Q: The target is an Fe-S metabolism associated domain-containing protein from Verrucomicrobiota, with this sequence: MNLDTRLQALTDDLAPIDDLQERLSLVVDRARRCPPLPAETRVDAHRVLGCISAVWLTAELRDGRLHFHADADSPLVRGLVVFLADFFNDRPPAEIAASETDPLAALDLLKNLSPTRRNGLTAVRQRIRALALALA

The starting design is an 80-residue minibinder: MEEAKRAVRELVEKYGDDLETLVGALNDLLAFLERMANDPENTTPAERREYRAMAIYVELQKENYRDALMAKLRREGKIQ

The two are predicted to dock like this:
Amino acid sequence: MNLDTRLQALTDDLAPIDDLQERLSLVVDRARRCPPLPAETRVDAHRVLGCISAVWLTAELRDGRLHFHADADSPLVRGLVVFLADFFNDRPPAEIAASETDPLAALDLLKNLSPTRRNGLTAVRQRIRALALALA
Amino acid sequence: MEEAKRAVRELVEKYGDDLETLVGALNDLLAFLERMANDPENTTPAERREYRAMAIYVELQKENYRDALMAKLRREGKIQ
Repeated sequence: MNLDTRLQALTDDLAPIDDLQERLSLVVDRARRCPPLPAETRVDAHRVLGCISAVWLTAELRDGRLHFHADADSPLVRGLVVFLADFFNDRPPAEIAASETDPLAALDLLKNLSPTRRNGLTAVRQRIRALALALA
Repeated sequence: MEEAKRAVRELVEKYGDDLETLVGALNDLLAFLERMANDPENTTPAERREYRAMAIYVELQKENYRDALMAKLRREGKIQ
């Protein structure tokens, strides 16, 4: 499923949920299925710069498709960065690198976040593009 | 959820413009909710889900008031 179709499917899934708090709860609850990063991978080299709280992001290429793995110290931030990583997973690097989509913005998940938190999540989105460009 | 909204409203009414105390109180409330969300010995799965939802709400409020506090301190020349 390409990124545009994936975004449309998520938009349709979230359409009946108008309340931001409910949308965020769903995203955070889904992220609980994702295992935490091993301690040996939660290192400074994987830190996303520009985030006040600790956020880690790694990428690996398997069978021509990227797989991102994310973690963070706060459950809210972790939910959002795992959701963001999962949106881009299992796609060719060139597709990810060419994408202009910020799924958090497109799904209205940034609206009530503080400016500091929005800036940090923008940095994570930019890091995903940078990793995809490096591995394209 | 209404309980978390009421608790935050009461803290805001109580502390008003004392942003440092308000952020501290919101952080204490958040810590309590996260403890309950991770206490399977004393909670059901449905209760833990509700505590997690309340914690998200409180964290959002705390972060907004923390940003306001930092902006006030910068205007007053107390931080960079």

Where do they meet?

A: The site combines the target's helical residues Q21, L24, S25, V28, D29 and R32 with S74 to L76 and the stretch from N112 to R117. The binder lays helix 3 across it, with I56 and L60 on nonpolar side chains, R52 near target D29 and R32, and E59 and E63 paired with target R117. Every structure and binding outcome here comes from computation rather than experiment.

Q: What does E63→D, in the binder's helix 3, do?

A: It is predicted to improve binding greatly. Both acids form a salt bridge with target R117, but aspartate is a carbon shorter. Binder K62 now lies near the like charge of that arginine, and binder D67 loses a hydrogen bond to target S114, so the contacts don't explain the gain. Perhaps the shorter acid fits with less strain. This mutant becomes the parent sequence, the best so far, on which further replacements are made and judged.

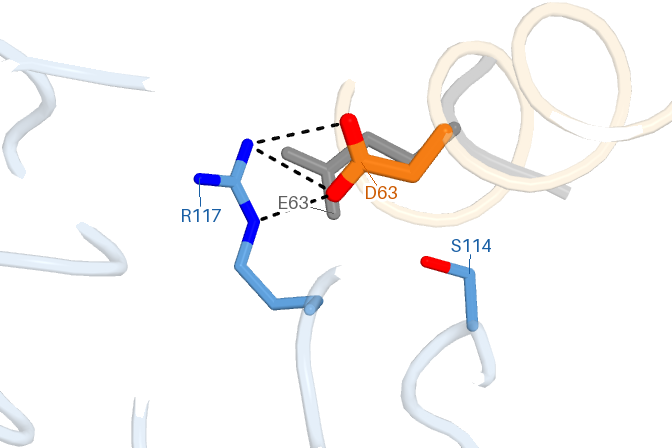
E63→D, with the old side chain in gray, the new one in orange, and target S114 and R117 in blue. These views use one predicted model apiece and draw its polar contacts as dashes; the description keeps to bonds found in a majority of the models.

Q: How about M1→Q/D67→S?

A: This mutant is much less likely to bind, by the model. At the binder's N-terminus, glutamine gives up only a faint contact with target Q21. In helix 3, serine loses the aspartate's hydrogen bonds to target T116 and just grazes S114 and P115. Binder D63 gains hydrogen bonds to target S114, while binder L60 leaves target L113. The lost T116 bonds are the likelier cause, though neither replacement is tested alone.

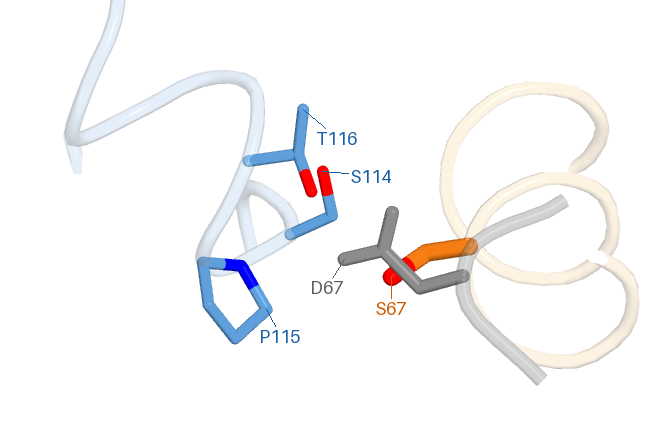
D67→S beside target S114, P115 and T116.

Q: And E59→D/R66→M, both in helix 3?

A: The pair is predicted to destabilize the complex severely. D59 retains the links to target S74, L76 and R117 and even adds others, but M66 loses the arginine's contact with target I52. Binder L60 also parts from target L113, and binder D67 from the backbone of target T116. The shorter acid may pull the helix out of position, or the arginine may be missed.

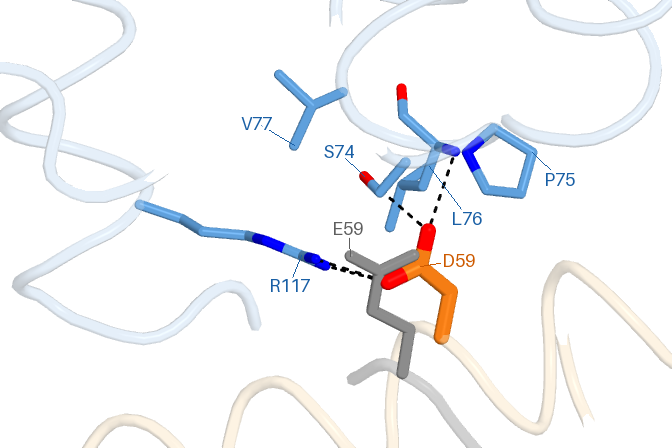
E59→D among target S74, P75, L76, V77 and R117.

Q: What happens with R66→K/D67→I?

A: Binding is predicted to be badly impaired. The model cannot place this mutant reliably, so there are no new contacts to read. Lysine keeps the charge of the arginine that rests on target I52, whereas isoleucine's side chain cannot hydrogen-bond to target T116, which makes it the more plausible culprit.

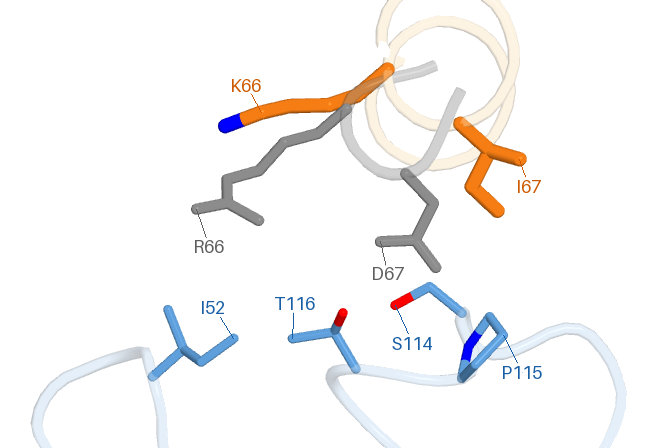
R66→K/D67→I with target I52, S114, P115 and T116.

Q: What about L30→F/R52→F, in helices 2 and 3?

A: Together they are predicted to stabilize the complex, and both join the parent sequence. F30 reaches target P75, where leucine has no lasting contact. R52 has a salt bridge to target D29 but sits near the positive R32; F52 instead lies against target V28, D29, R32 and P75. Binder A37 and N38 gain hydrogen bonds to target R32, and binder I56 trades target L24 and S25 for P75. Better nonpolar coverage and less repulsion probably outweigh the lost salt bridge, though the credit cannot be divided.

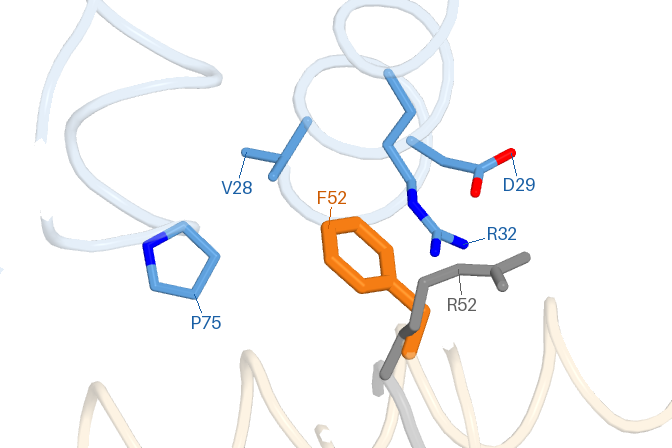
R52→F facing target V28, D29, R32 and P75.

Q: How does E59→V fare?

A: It is predicted to impair binding. Glutamate hydrogen-bonds to target S74 and the L76 backbone, touches P75 and L76, and pairs with R117. Valine keeps only the nonpolar contact with L76, suggesting that this spot rewards a carboxylate able to bridge those polar groups.

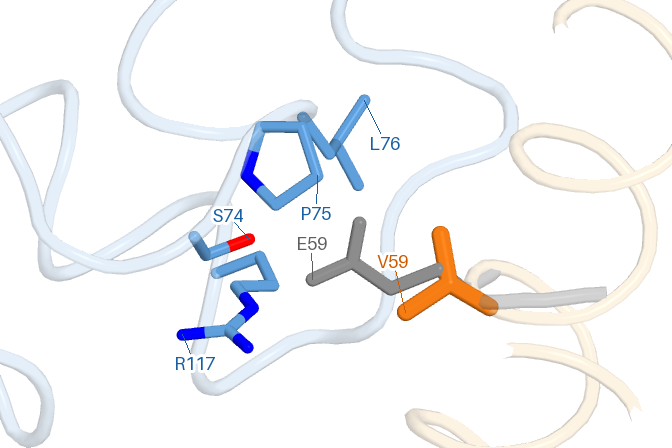
E59→V with target S74, P75, L76 and R117.

Q: What does the model make of I56→F, in helix 3?

A: It finds the mutant far less likely to bind. Isoleucine nestles among target V28, P75 and L76, while with phenylalanine no dependable arrangement of the complex emerges. The ring is presumably too bulky for that space.

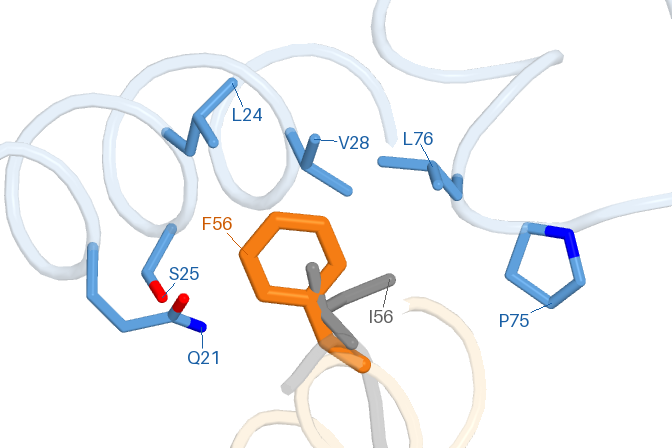
I56→F amid target Q21, L24, S25, V28, P75 and L76.

Q: And I56→V?

A: Valine is predicted to destabilize the complex. With one carbon fewer, it still meets target V28 but no longer P75 or L76. Taken with phenylalanine, this suggests a hollow where size matters as well as hydrophobicity.

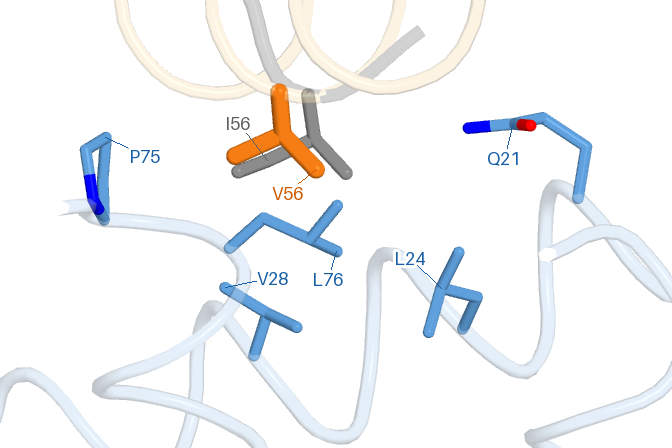
I56→V near target V28, P75 and L76.

Q: What comes of R49→A/D67→F, both on helix 3?

A: The model expects impaired binding. Alanine removes a marginal contact with target D29. F67 rests on target P115 but forfeits the hydrogen bonds to T116. Binder N64 gains bonds to the target backbone at N112 and S114, while binder L60 moves off target L24 and L76 toward N112. The new contacts apparently fail to repay those lost.

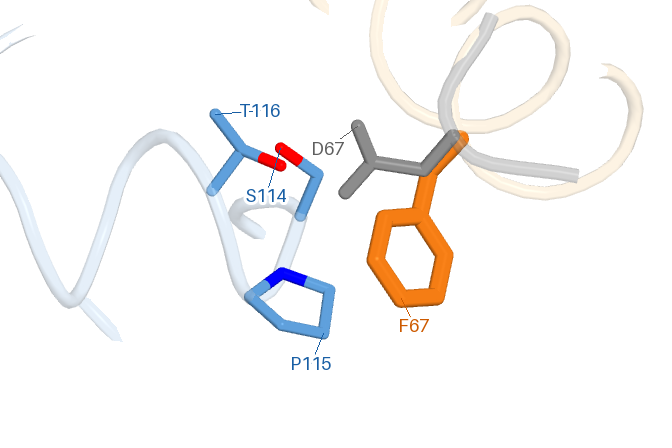
D67→F alongside target S114, P115 and T116.

Q: How about R48→E/F52→Y, on the same helix?

A: That combination is predicted to destabilize the complex strongly. Glutamate might be expected to attract target R32, but like the arginine it replaces, it only brushes that residue. Y52 stays against target R32 and P75 and loses V28 and D29, so a poorer seat for the ring may be part of the cost.

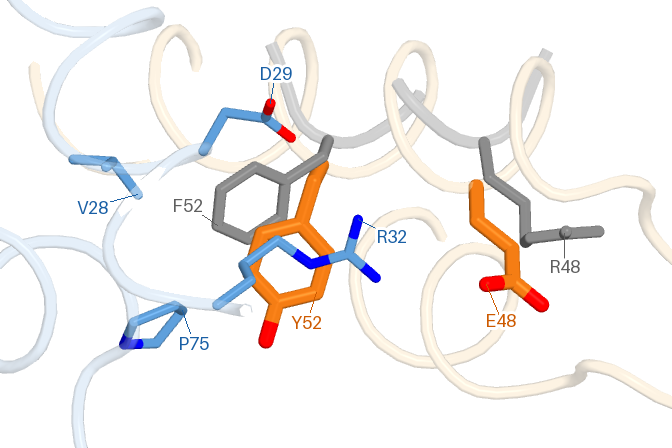
R48→E/F52→Y with target V28, D29, R32 and P75.

Q: What about A53→H/D63→W, also in helix 3?

A: By the model, binding becomes much less likely. Alanine only skims target S25, whereas histidine presses against it and hydrogen-bonds to D29. Tryptophan contacts target V77 and R117 but cannot form the salt bridge, and binder N38 loses its bond to target R32. Removing the charge and crowding the interface could both contribute.

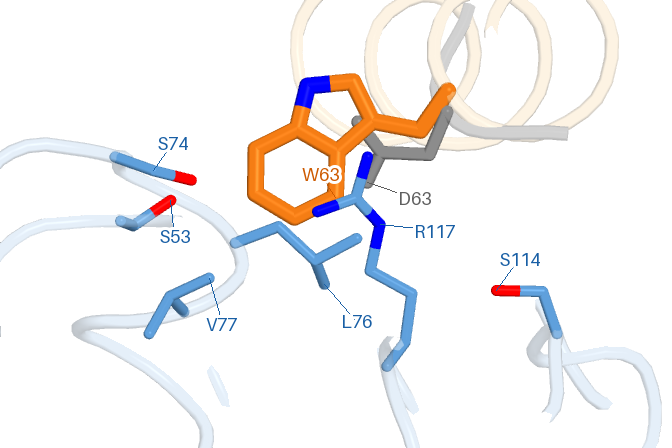
D63→W among target S74, L76, V77, S114 and R117.

Q: What does F52→Y do by itself?

A: It is predicted to impair binding. Tyrosine touches the same target residues as phenylalanine, V28, D29, R32 and P75, so the contacts offer little explanation, although binder E59 slips off P75. The hydroxyl may be costly to bury. The drop is smaller than with R48→E included, implying that E48 adds a penalty in that pairing.

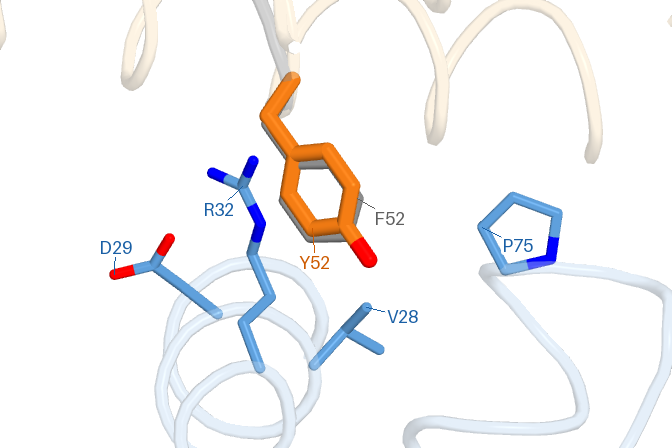
F52→Y beside target V28, D29, R32 and P75.

Q: And N38→E/Y57→H, in helices 2 and 3?

A: The complex is predicted to be destabilized. Despite its opposite charge, E38 hardly reaches target R32, to which asparagine hydrogen-bonds. H57 exchanges tyrosine's packing against target Q21 for a hydrogen bond. Either change could be responsible, since a complementary charge or polar group helps only when well placed.

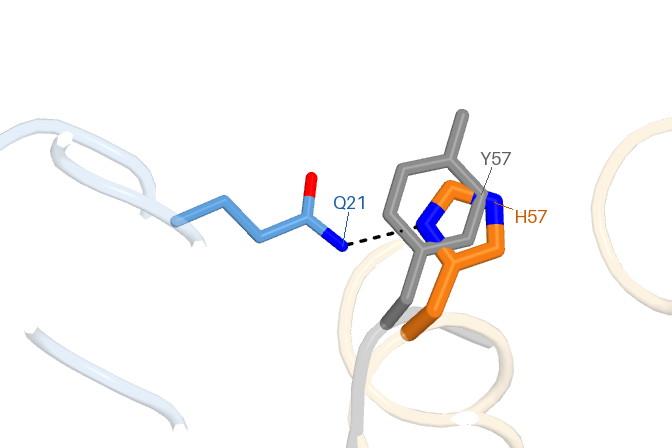
Y57→H next to target Q21.

Q: How does A37→Q/A53→Q turn out, on those same helices?

A: This mutant is less likely to bind, by the model. Q53 gains hydrogen bonds to target S25 and D29. However, target R32 loses its bonds to binder N38 and the backbone at position 37, and binder F52 separates from target P75. The longer side chains may prevent the close approach that alanines allow.

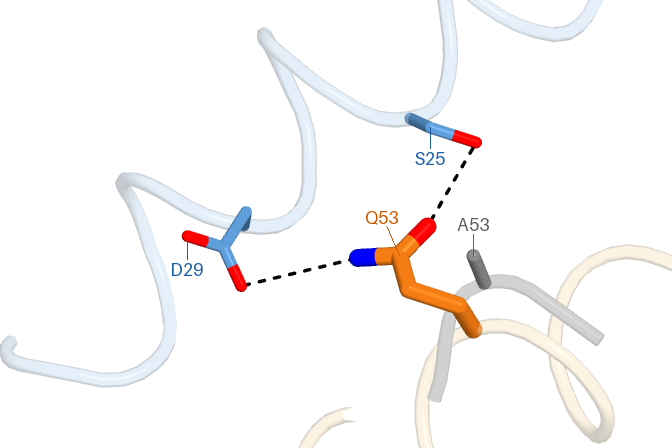
A53→Q opposite target S25 and D29.

Q: What if F30→L/D63→E restores two starting residues?

A: That is predicted to impair binding sharply. Leucine loses the contact with target P75. E63 still pairs with target R117, but binder E59 no longer does, and binder N64 leaves target S114. This agrees with the earlier preference for aspartate and hints that the longer acid disturbs its neighbors, though losing the ring may matter too.

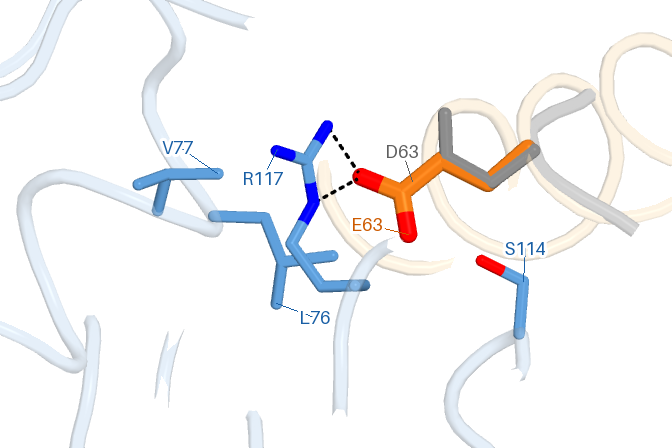
D63→E with target L76, V77, S114 and R117.

Q: What is the result of D63→P/D67→F?

A: The model rates it far less likely to bind and settles on no trustworthy docking. The replacements remove the acids that engage target R117 and T116. Proline also lacks the backbone hydrogen needed within a helix, so it may distort helix 3.

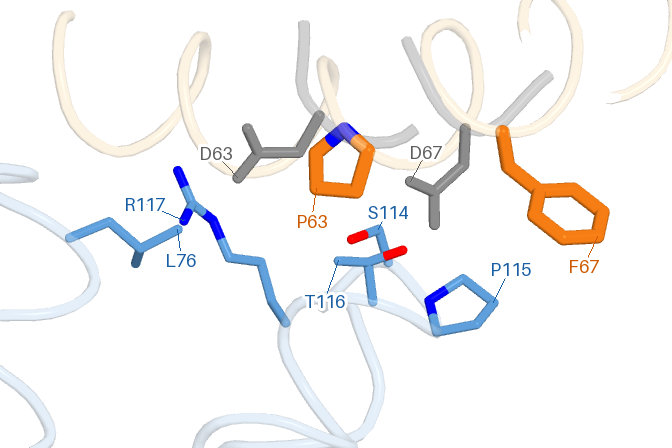
D63→P/D67→F laid onto the parent sequence's pose, with target L76, S114, P115, T116 and R117.

Q: And E34→M/N64→H, in helices 2 and 3?

A: This pair is predicted to improve binding, and the mutant becomes the parent sequence. Methionine meets target P75 as glutamate does, but offers that nonpolar ring an uncharged partner. Histidine keeps asparagine's contact with target S114 and adds hydrogen bonds to the backbone of N112 and S114. Either could supply the gain, which comes even though binder A37 releases target R32 and binder E59 leaves target P75.

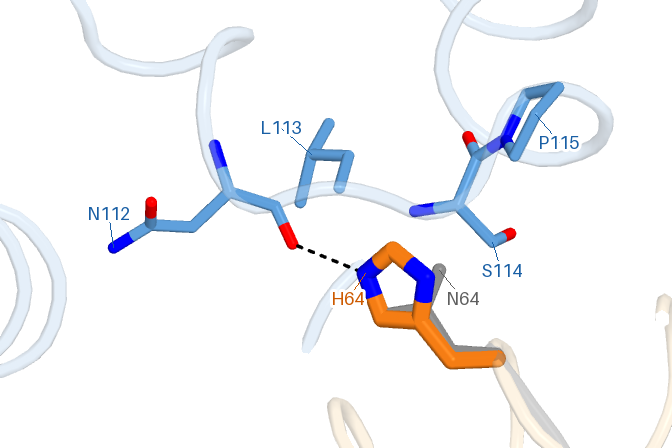
N64→H beside target N112, L113, S114 and P115.

Q: What about R49→N/L60→T, in helix 3?

A: Predicted binding is essentially unchanged, and the parent sequence stays. Position 49 remains at the fringe, near target D29. Threonine holds target L76 but loses leucine's contacts with L24 and L113. Binder H64 now touches target L113, which may compensate.

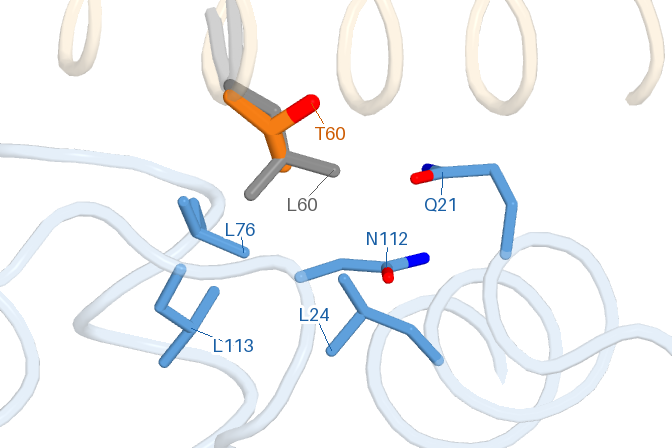
L60→T among target Q21, L24, L76, N112 and L113.

Q: How does D63→A fare?

A: It is predicted to destabilize the complex greatly. Alanine loses the salt bridge and makes only glancing contact with target S114 and R117. Binder H64 also loses its bond to the backbone of target S114, although binder D67 gains a bond to that serine. As a lone replacement, it points to the importance of a well-placed negative charge here.

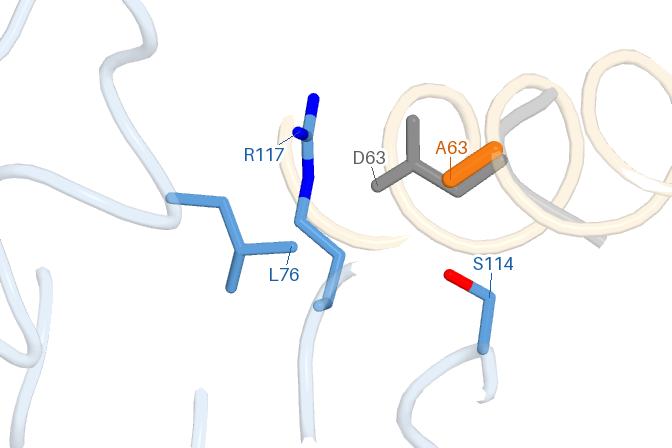
D63→A near target L76, S114 and R117.

Q: Which design ranks best overall?

A: The one carrying L30→F/E34→M/R52→F/E63→D/N64→H. By the model it is far more likely to bind than the starting design, and its interface is predicted with confidence. Its sequence is: MEEAKRAVRELVEKYGDDLETLVGALNDLFAFLMRMANDPENTTPAERREYFAMAIYVELQKDHYRDALMAKLRREGKIQ

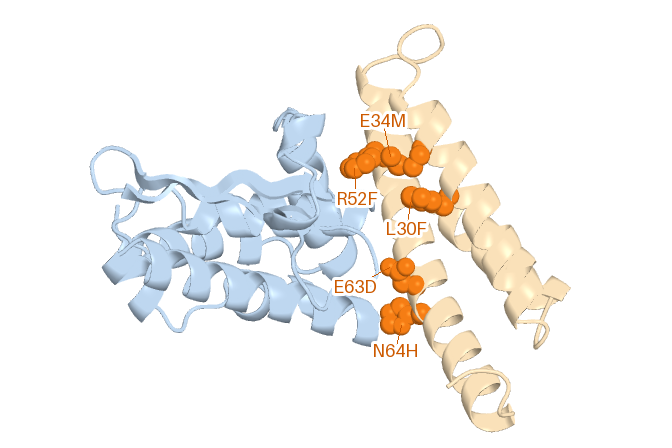
The whole final complex, with the target in pale blue, the binder in pale orange and the side chains that differ from the start as orange spheres.

Q: What does this target want from a binder?

A: The predictions favor acids of particular lengths along helix 3. The clearest case is aspartate at 63, facing target R117, where both glutamate and alanine do much worse. Glutamate at 59 links target S74, L76 and R117. Aspartate at 67 bonds to target T116, and every mutant lacking it falls behind, though each also carries another replacement.

Around target V28, P75 and L76, they favor closely fitted nonpolar side chains: isoleucine over valine or phenylalanine at 56, and phenylalanine over tyrosine at 52. Binder F30 and M34 against target P75, N38 at target R32, and H64 along the target's N112 to S114 loop have support only from paired replacements. Positions 49 and 60 seem more tolerant.

The predictions argue against removing those acids, putting a ring at 56 and, less directly, enlarging the alanines at 37 and 53 or placing proline in helix 3. Extra contacts appear to be of little use when they displace ones that already fit.